# Mutating a minibinder against ribosomal protein uL6

The target is uL6, a protein of the large ribosomal subunit of Mycobacterium tuberculosis. Its binding site combines helical surfaces bearing leucines and glutamines with many positively charged arginines and lysines.

Target sequence: MSRIGKQPIPVPAGVDVTIEGQSISVKGPKGTLGLTVAEPIKVARNDDGAIVVTRPDDERRNRSLHGLSRTLVSNLVTGVTQGYTTKMEIFGVGYRVQLKGSNLEFALGYSHPVVIEAPEGITFAVQAPTKFTVSGIDKQKVGQIAANIRRLRRPDPYKGKGVRYEGEQIRRKVGKTGK

Starting 94-residue minibinder: ESEEDKMFRKLGEIKERMKIFLAKENPTLDEENDLLLDLIDLAAKFQWDEDTNLEDLDDDDYDELLLNPAFLFILYVARLLMEAWKEKKKELAQ

A model of the two together, with the target as the first chain:
């Protein structure tokens, strides 16, 4: 039983939601985001003005699509109000990052520096030579850019050198508990 | 090949299937949803292990999976597919 996937998504003051069929658009203080929800999942507003995401039944395919869709819709609302920031770290002697204008320049042990340009809607900041952030209103776009940067030099399992998410943990389960 | 390299390789394979699907003359909703479920399956196998089966996951497992920050770029690919499907349906209706 999902406690999160079935709950309505609150819509804060200052956020304007438009739903047309399978399309949802969310406008807030930080900008506007949109999404097309996969059929047969439905999106609507309830009497309190919250967004409700529903599935036609409890079959596995519909549970998976429902969870995906609700997560994506919830991320729109948070993005246009609060935005998203992914914190990242660099480990390794001589590995470092600096701002070069609006872009990031990395020293990661290659024969040349690596420059990553900030795409539209993404802001980089550097707090230390080994700590930086990726920010924006579109959570998935922030995640995409952060993942691309992590791939520049993925953590070495023996030496720990590389680029990683701050507090990175790969959660591992062997089968489902309680099968 | 590392588990992460395997994951990116499999993601690339799904992305190629998406291109083929979007080029089809008569693409179906079931085919689009199968691609979305393959993306979720890929994320689940990366989160836990290769033997992970979506049929064994409950709703709480899906909630945990989809909140994982390492999954965000797979969700981006899923969103791109959903938007491209919308545009494809619009073209086919004309």
């Amino acid at each position: 039983m999902s406690r999160i996937g079935k709950q309505p998504i609150p819509v804060p003051a200052g956020v304007d939601v438009t739903i047309e069929g399978q399309s949802i658009s969310v406008k807030g203080p930080k900008g506007t985001l949109g999404l097309t929800v996969a059929e047969p999942i439905k999106v609507a507003r309830n009497d309190d003005g919250a967004i409700v995401v529903t599935r036609p039944d409890d079959e596995r395919r519909n549970r998976s699509l429902h969870g995906l869709s609700r997560t994506l819709v919830s991320n729109l609302v948070t993005g246009v109000t609060q935005g998203y920031t992914t914190k990242m770290e660099i480990f390794g002697v001589g590995y470092r990052v600096q701002l070069k204008g609006s872009n990031l320049e990395f020293a990661l042990g290659y024969s040349h520096p690596v420059v990553i340009e900030a795409p539209e809607g993404i802001t980089f900041a550097v707090q230390a030579p080994t700590k930086f952030t990726v920010s924006g209103i579109d959570k998935q776009k922030v995640g995409q850019i952060a993942a691309n940067i992590r791939r520049l030099r993925r953590p070495d399992p023996y030496k720990g050198k590389g680029v990683r998410y701050e507090g990175e943990q790969i959660r591992r389960k062997v089968g489902k508990t309680g099968k | 090949e590392s588990e992460e390299d395997k994951m990116f390789r499999k993601l690339g394979e799904i992305k190629e299937r998406m291109k083929i699907f979007l080029a089809k003359e008569n693409p179906t909703l079931d085919e689009e949803n199968d691609l979305l479920l393959d993306l979720i399956d890929l994320a689940a196998k990366f989160q836990w292990d290769e033997d992970t089966n979506l049929e064994d996951l409950d709703d709480d497992d899906y909630d945990e999976l989809l909140l994982n920050p390492a999954f965000l770029f797979i969700l981006y690919v899923a969103r791109l597919l959903m938007e491209a499907w919308k545009e494809k349906k619009k073209e086919l209706a004309q």

All structures and binding effects here are computed predictions, not experimental results. Each mutant is compared with the parent sequence, the best design so far.

## D61T and L75V

What do smaller side chains in helices 3 and 4 do?

Prediction: The modelled interaction gets much weaker, with no reliable binding arrangement. Threonine lacks the charge behind D61's salt bridges to target K173 and K176, a plausible cause. Binder L75 only grazes the target, but its mutation may contribute.

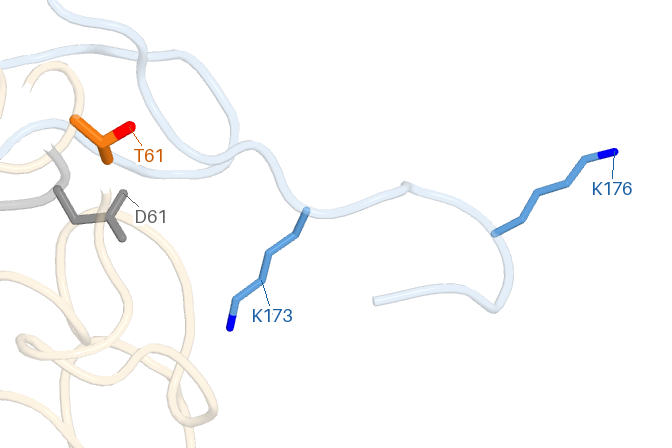
D61T beside target K173 and K176, with the old side chain gray, the new orange and target residues blue. These views use one predicted model apiece and draw its polar contacts as dashes; only those that persist from model to model count as bonds in the text.

## D5E and Y76S

How does a longer acid in helix 1 combine with serine in helix 4?

Prediction: Predicted affinity is about unchanged, and the parent sequence stays. Position 5 loses its salt bridge to target R154, while serine keeps tyrosine's contact with target Q140 but not Q144. The binder shifts, and new contacts elsewhere may compensate.

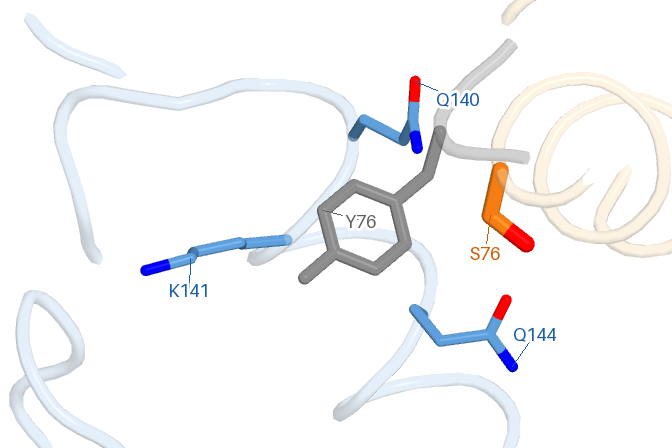
Y76S with target Q140, K141 and Q144.

## E4D, F8Q and L54Q

What follows from shortening an acid and making two hydrophobic residues polar?

Prediction: Predicted affinity is far lower, and the binder's placement becomes uncertain. In the parent's helix 1, E4 pairs with target R150 and R154, and F8 lies against target R151. Reduced reach or the missing ring could be responsible; binder loop residue L54 has no stable contact to lose.

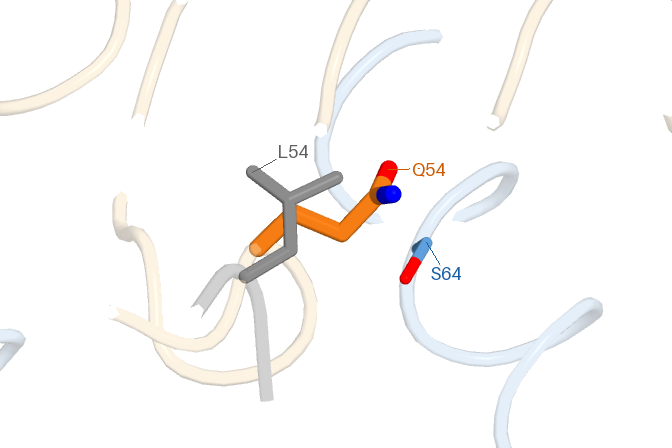
L54Q near target S64, with the old binder overlaid on the new pose.

## W48R, R79Q and M82Q

How do arginine in helix 2 and two glutamines in helix 4 fare?

Prediction: The modelled interaction holds roughly level, and nothing is carried forward. Position 48 loses its packing against target R172 and K173, and position 79 its salt bridge to target D138. Binder Q82 trades hydrophobic packing for a hydrogen bond to target T36's backbone, perhaps offsetting some losses.

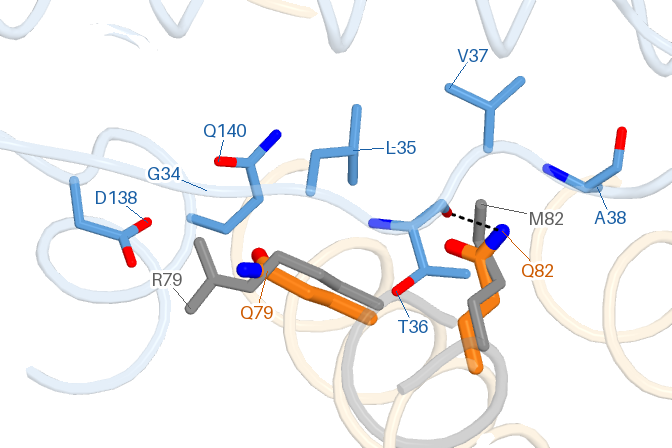
M82Q and R79Q with target L35, T36, A38, D138 and Q140.

## F8D, N33I and L36Y

What happens when helices 1 and 2 change together?

Prediction: A much weaker modelled interaction results, without a dependable pose. Aspartate removes F8's ring, isoleucine cannot reproduce N33's hydrogen bond to target E39's backbone, and tyrosine may crowd target L65, where binder L36 rests. Their effects cannot be separated.

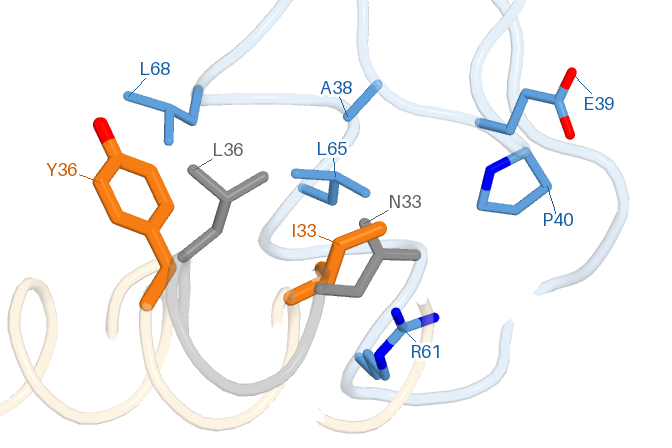
N33I and L36Y with target E39, R61, L65 and L68.

## D49T, L57E and F73Y

What comes of two loop mutations and an added hydroxyl in helix 4?

Prediction: Predicted affinity is higher, and this mutant becomes the parent sequence. Neither new loop residue holds a steady contact, and tyrosine keeps phenylalanine's packing against target Q144 but not A147. These contacts do not explain the gain, which may reflect a shift bringing binder I40, P69 and L72 against target L65, G143 and Q140, respectively.

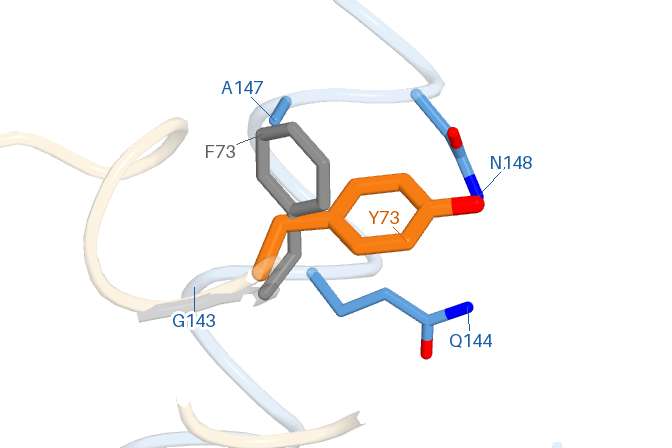
F73Y with target G143, Q144, A147 and N148.

## F8Q, D61W and A70I

How does a polar position 8 combine with added bulk in helices 3 and 4?

Prediction: The modelled interaction weakens sharply, leaving the pose unresolved. F8's ring is again removed from target R151. Binder D61 has no steady contact in this parent and A70 only brushes target A147, but larger replacements might not fit.

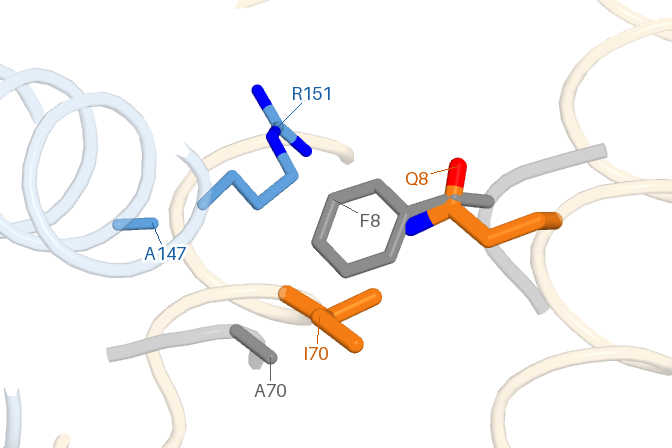
F8Q and A70I with target A147 and R151.

## D5Q, F8E and E83Q

What if two acids are neutralized and another introduced?

Prediction: Predicted affinity is much lower, with no trustworthy pose. Glutamine forfeits D5's salt bridge to target R154 and may alter E83's hydrogen bond to target T36. Glutamate at position 8 complements target R151 in charge, but lacks a flat face to lay against it.

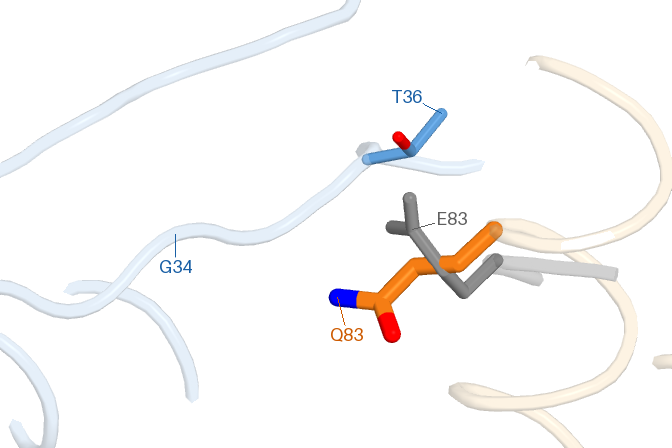
E83Q with target G34 and T36.

## D5E, K10L and D63Y

What is the effect of replacing charged residues in helices 1 and 3?

Prediction: The modelled interaction gets far weaker, and its geometry is uncertain. D5E is tolerated in an earlier mutant, so suspicion falls on its companions. Yet binder K10 has no stable contact and D63 only skims target I4, so the contacts leave this unexplained.

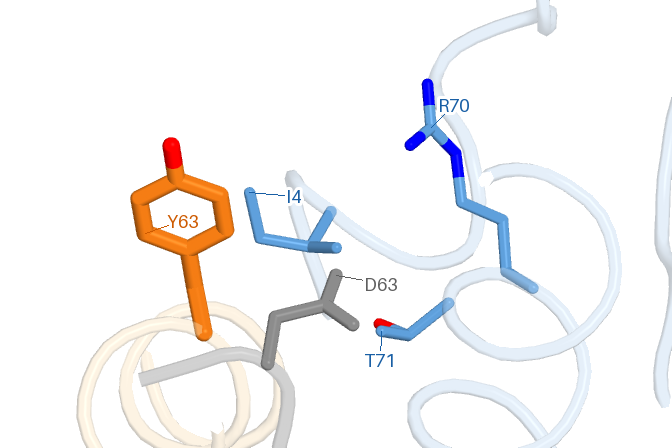
D63Y with target I4, R70 and T71.

## I40L, L72K and M82T

How does the binder respond to changing hydrophobic residues in helices 2 and 4?

Prediction: Much lower affinity is predicted, with no clear placement. In the parent, I40 meets target S64, L65 and L68, and M82 meets target A38. Binder L72 lies against target K139, so lysine there may be repelled, though altered packing at the other positions could also matter.

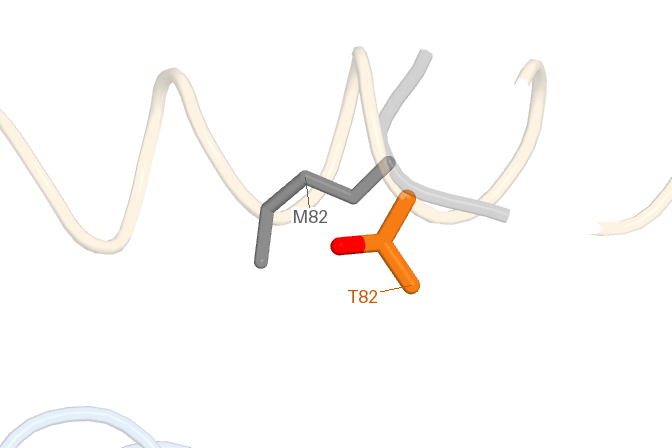
M82T, with the old binder overlaid on the new pose and no target residue close enough to draw.

## N33Y, R79V and K86N

What does exchanging polar residues in helices 2 and 4 do?

Prediction: The modelled interaction is greatly weakened and lacks a settled pose. The parent's N33 and K86 hydrogen-bond to target E39 and S23, respectively, while R79 pairs with target D138. Valine's side chain makes no polar bonds, and the other replacements probably have unsuitable reach.

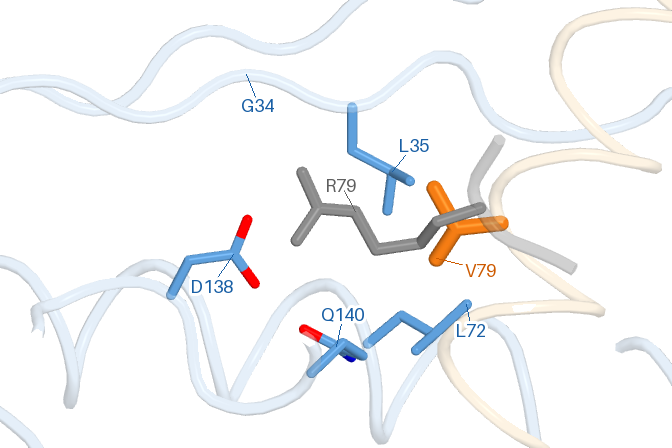
R79V with target L35, L72, D138 and Q140.

## T49G and R79Q

How does a loop glycine combine with glutamine in helix 4?

Prediction: The modelled interaction gets stronger, and both mutations join the parent sequence. Glutamine replaces arginine's packing and salt bridge with hydrogen bonds to target D138 and Q140, while glycine just reaches target R172. The binder shifts, pairing its D30 and D59 with target R61 and R55. Loop flexibility may help, but neither mutation is tested alone.

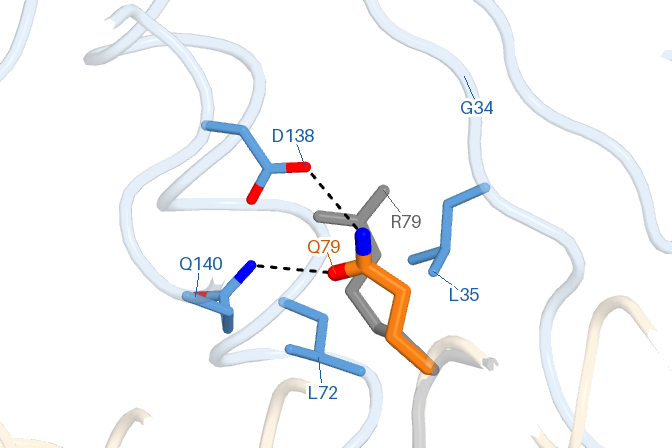
R79Q with target L35, L72, D138 and Q140.

## D5E and Q47E

What do glutamates in helices 1 and 2 bring?

Prediction: Predicted affinity barely moves, so the parent sequence stands. Binder E5 preserves the salt bridge to target R154. Position 47 switches its hydrogen bonding from target R171's backbone to those of R172 and K173, apparently an even exchange amid gains and losses elsewhere.

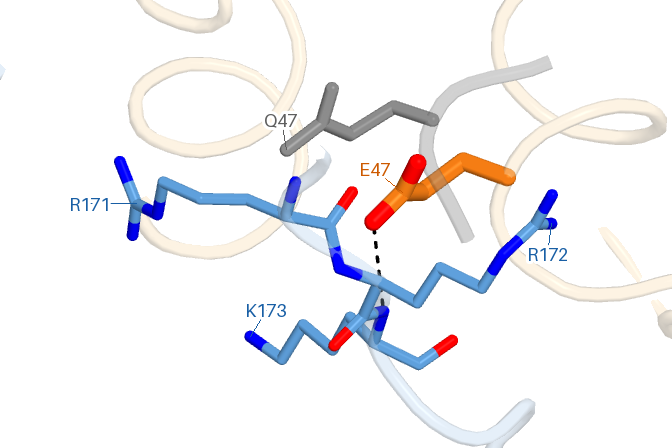
Q47E with target R171, R172 and K173.

## D56E, E57L and Y73P

What results from two loop mutations and a proline in helix 4?

Prediction: Predicted affinity is far higher, and all three are kept. Binder E56 makes no lasting contact, and position 57 swaps a salt bridge with target R60 for a backbone hydrogen bond to target R63. Proline gives up most of tyrosine's packing against target Q144 and A147. Meanwhile, binder L36, L37 and Y62 gain contacts with target L68, L65 and R63, respectively, suggesting an indirect benefit.

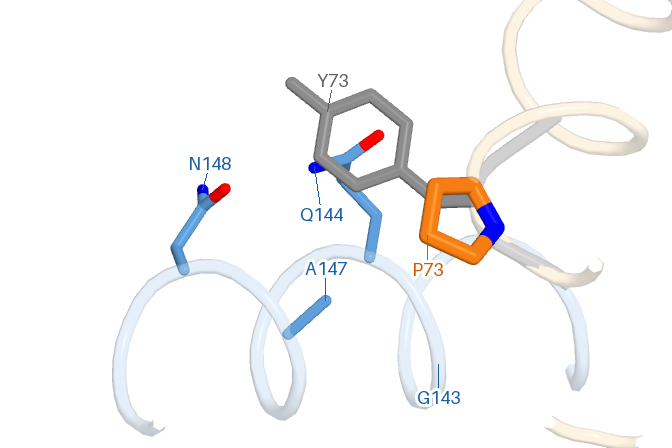
Y73P with target G143, Q144, A147 and N148.

## L29E, L54P and Y62D

How do two added acids and a loop proline fare?

Prediction: The modelled interaction stays about as strong, and the parent sequence is retained. Position 29 still touches target E39. Binder D62 trades tyrosine's packing for a salt bridge to target R60, which also bonds to binder P54's backbone. Binder D41 and E55 lose their bridges to that arginine, suggesting it merely changes partners.

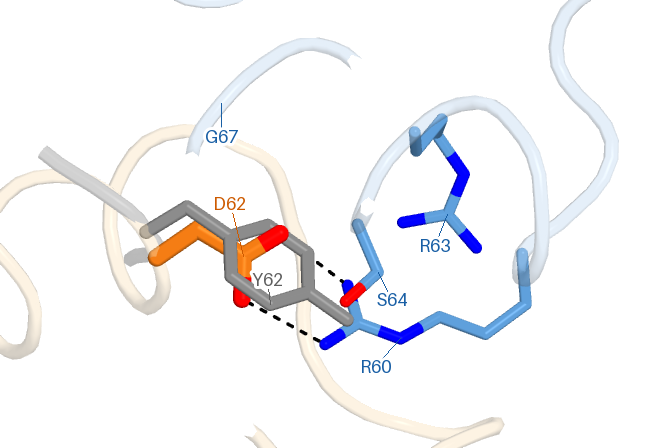
Y62D with target R60, R63, S64 and G67.

## What the target wants from a binder

The best design is the D56E, E57L and Y73P mutant. Its predicted affinity is far higher than the start's, from which it differs by D49G, D56E, F73P and R79Q.

Final sequence: ESEEDKMFRKLGEIKERMKIFLAKENPTLDEENDLLLDLIDLAAKFQWGEDTNLEELDDDDYDELLLNPAFLPILYVAQLLMEAWKEKKKELAQ

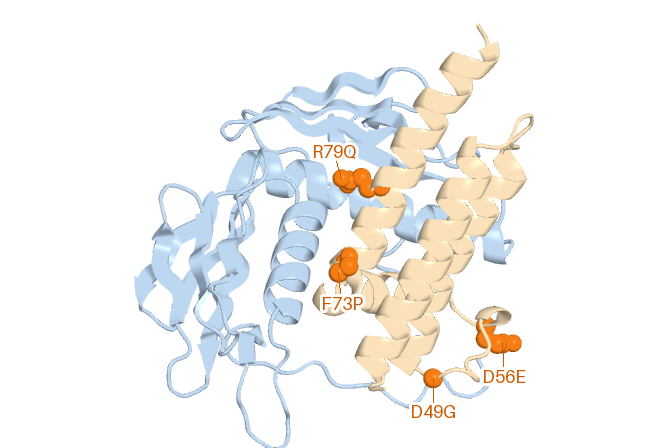
The final complex, with the target pale blue, the binder pale orange and side chains differing from the start as orange spheres.

The predictions favor hydrophobic binder residues L36, L37 and I40 against the target's L65 and L68 patch, with binder acids at 4, 5, 30, 34, 59 and 61 meeting positive charges. They also favor retaining the binder's aromatic F8, nonpolar L72 and hydrogen-bonding N33, Q79 and K86. Binder position 73 needs no ring.

They disfavor combinations that make binder position 8 polar, put lysine at 72 or remove polar bonding at 79, and extra acids bring no automatic gain. Because every mutant combines mutations, these preferences for individual positions remain inferences.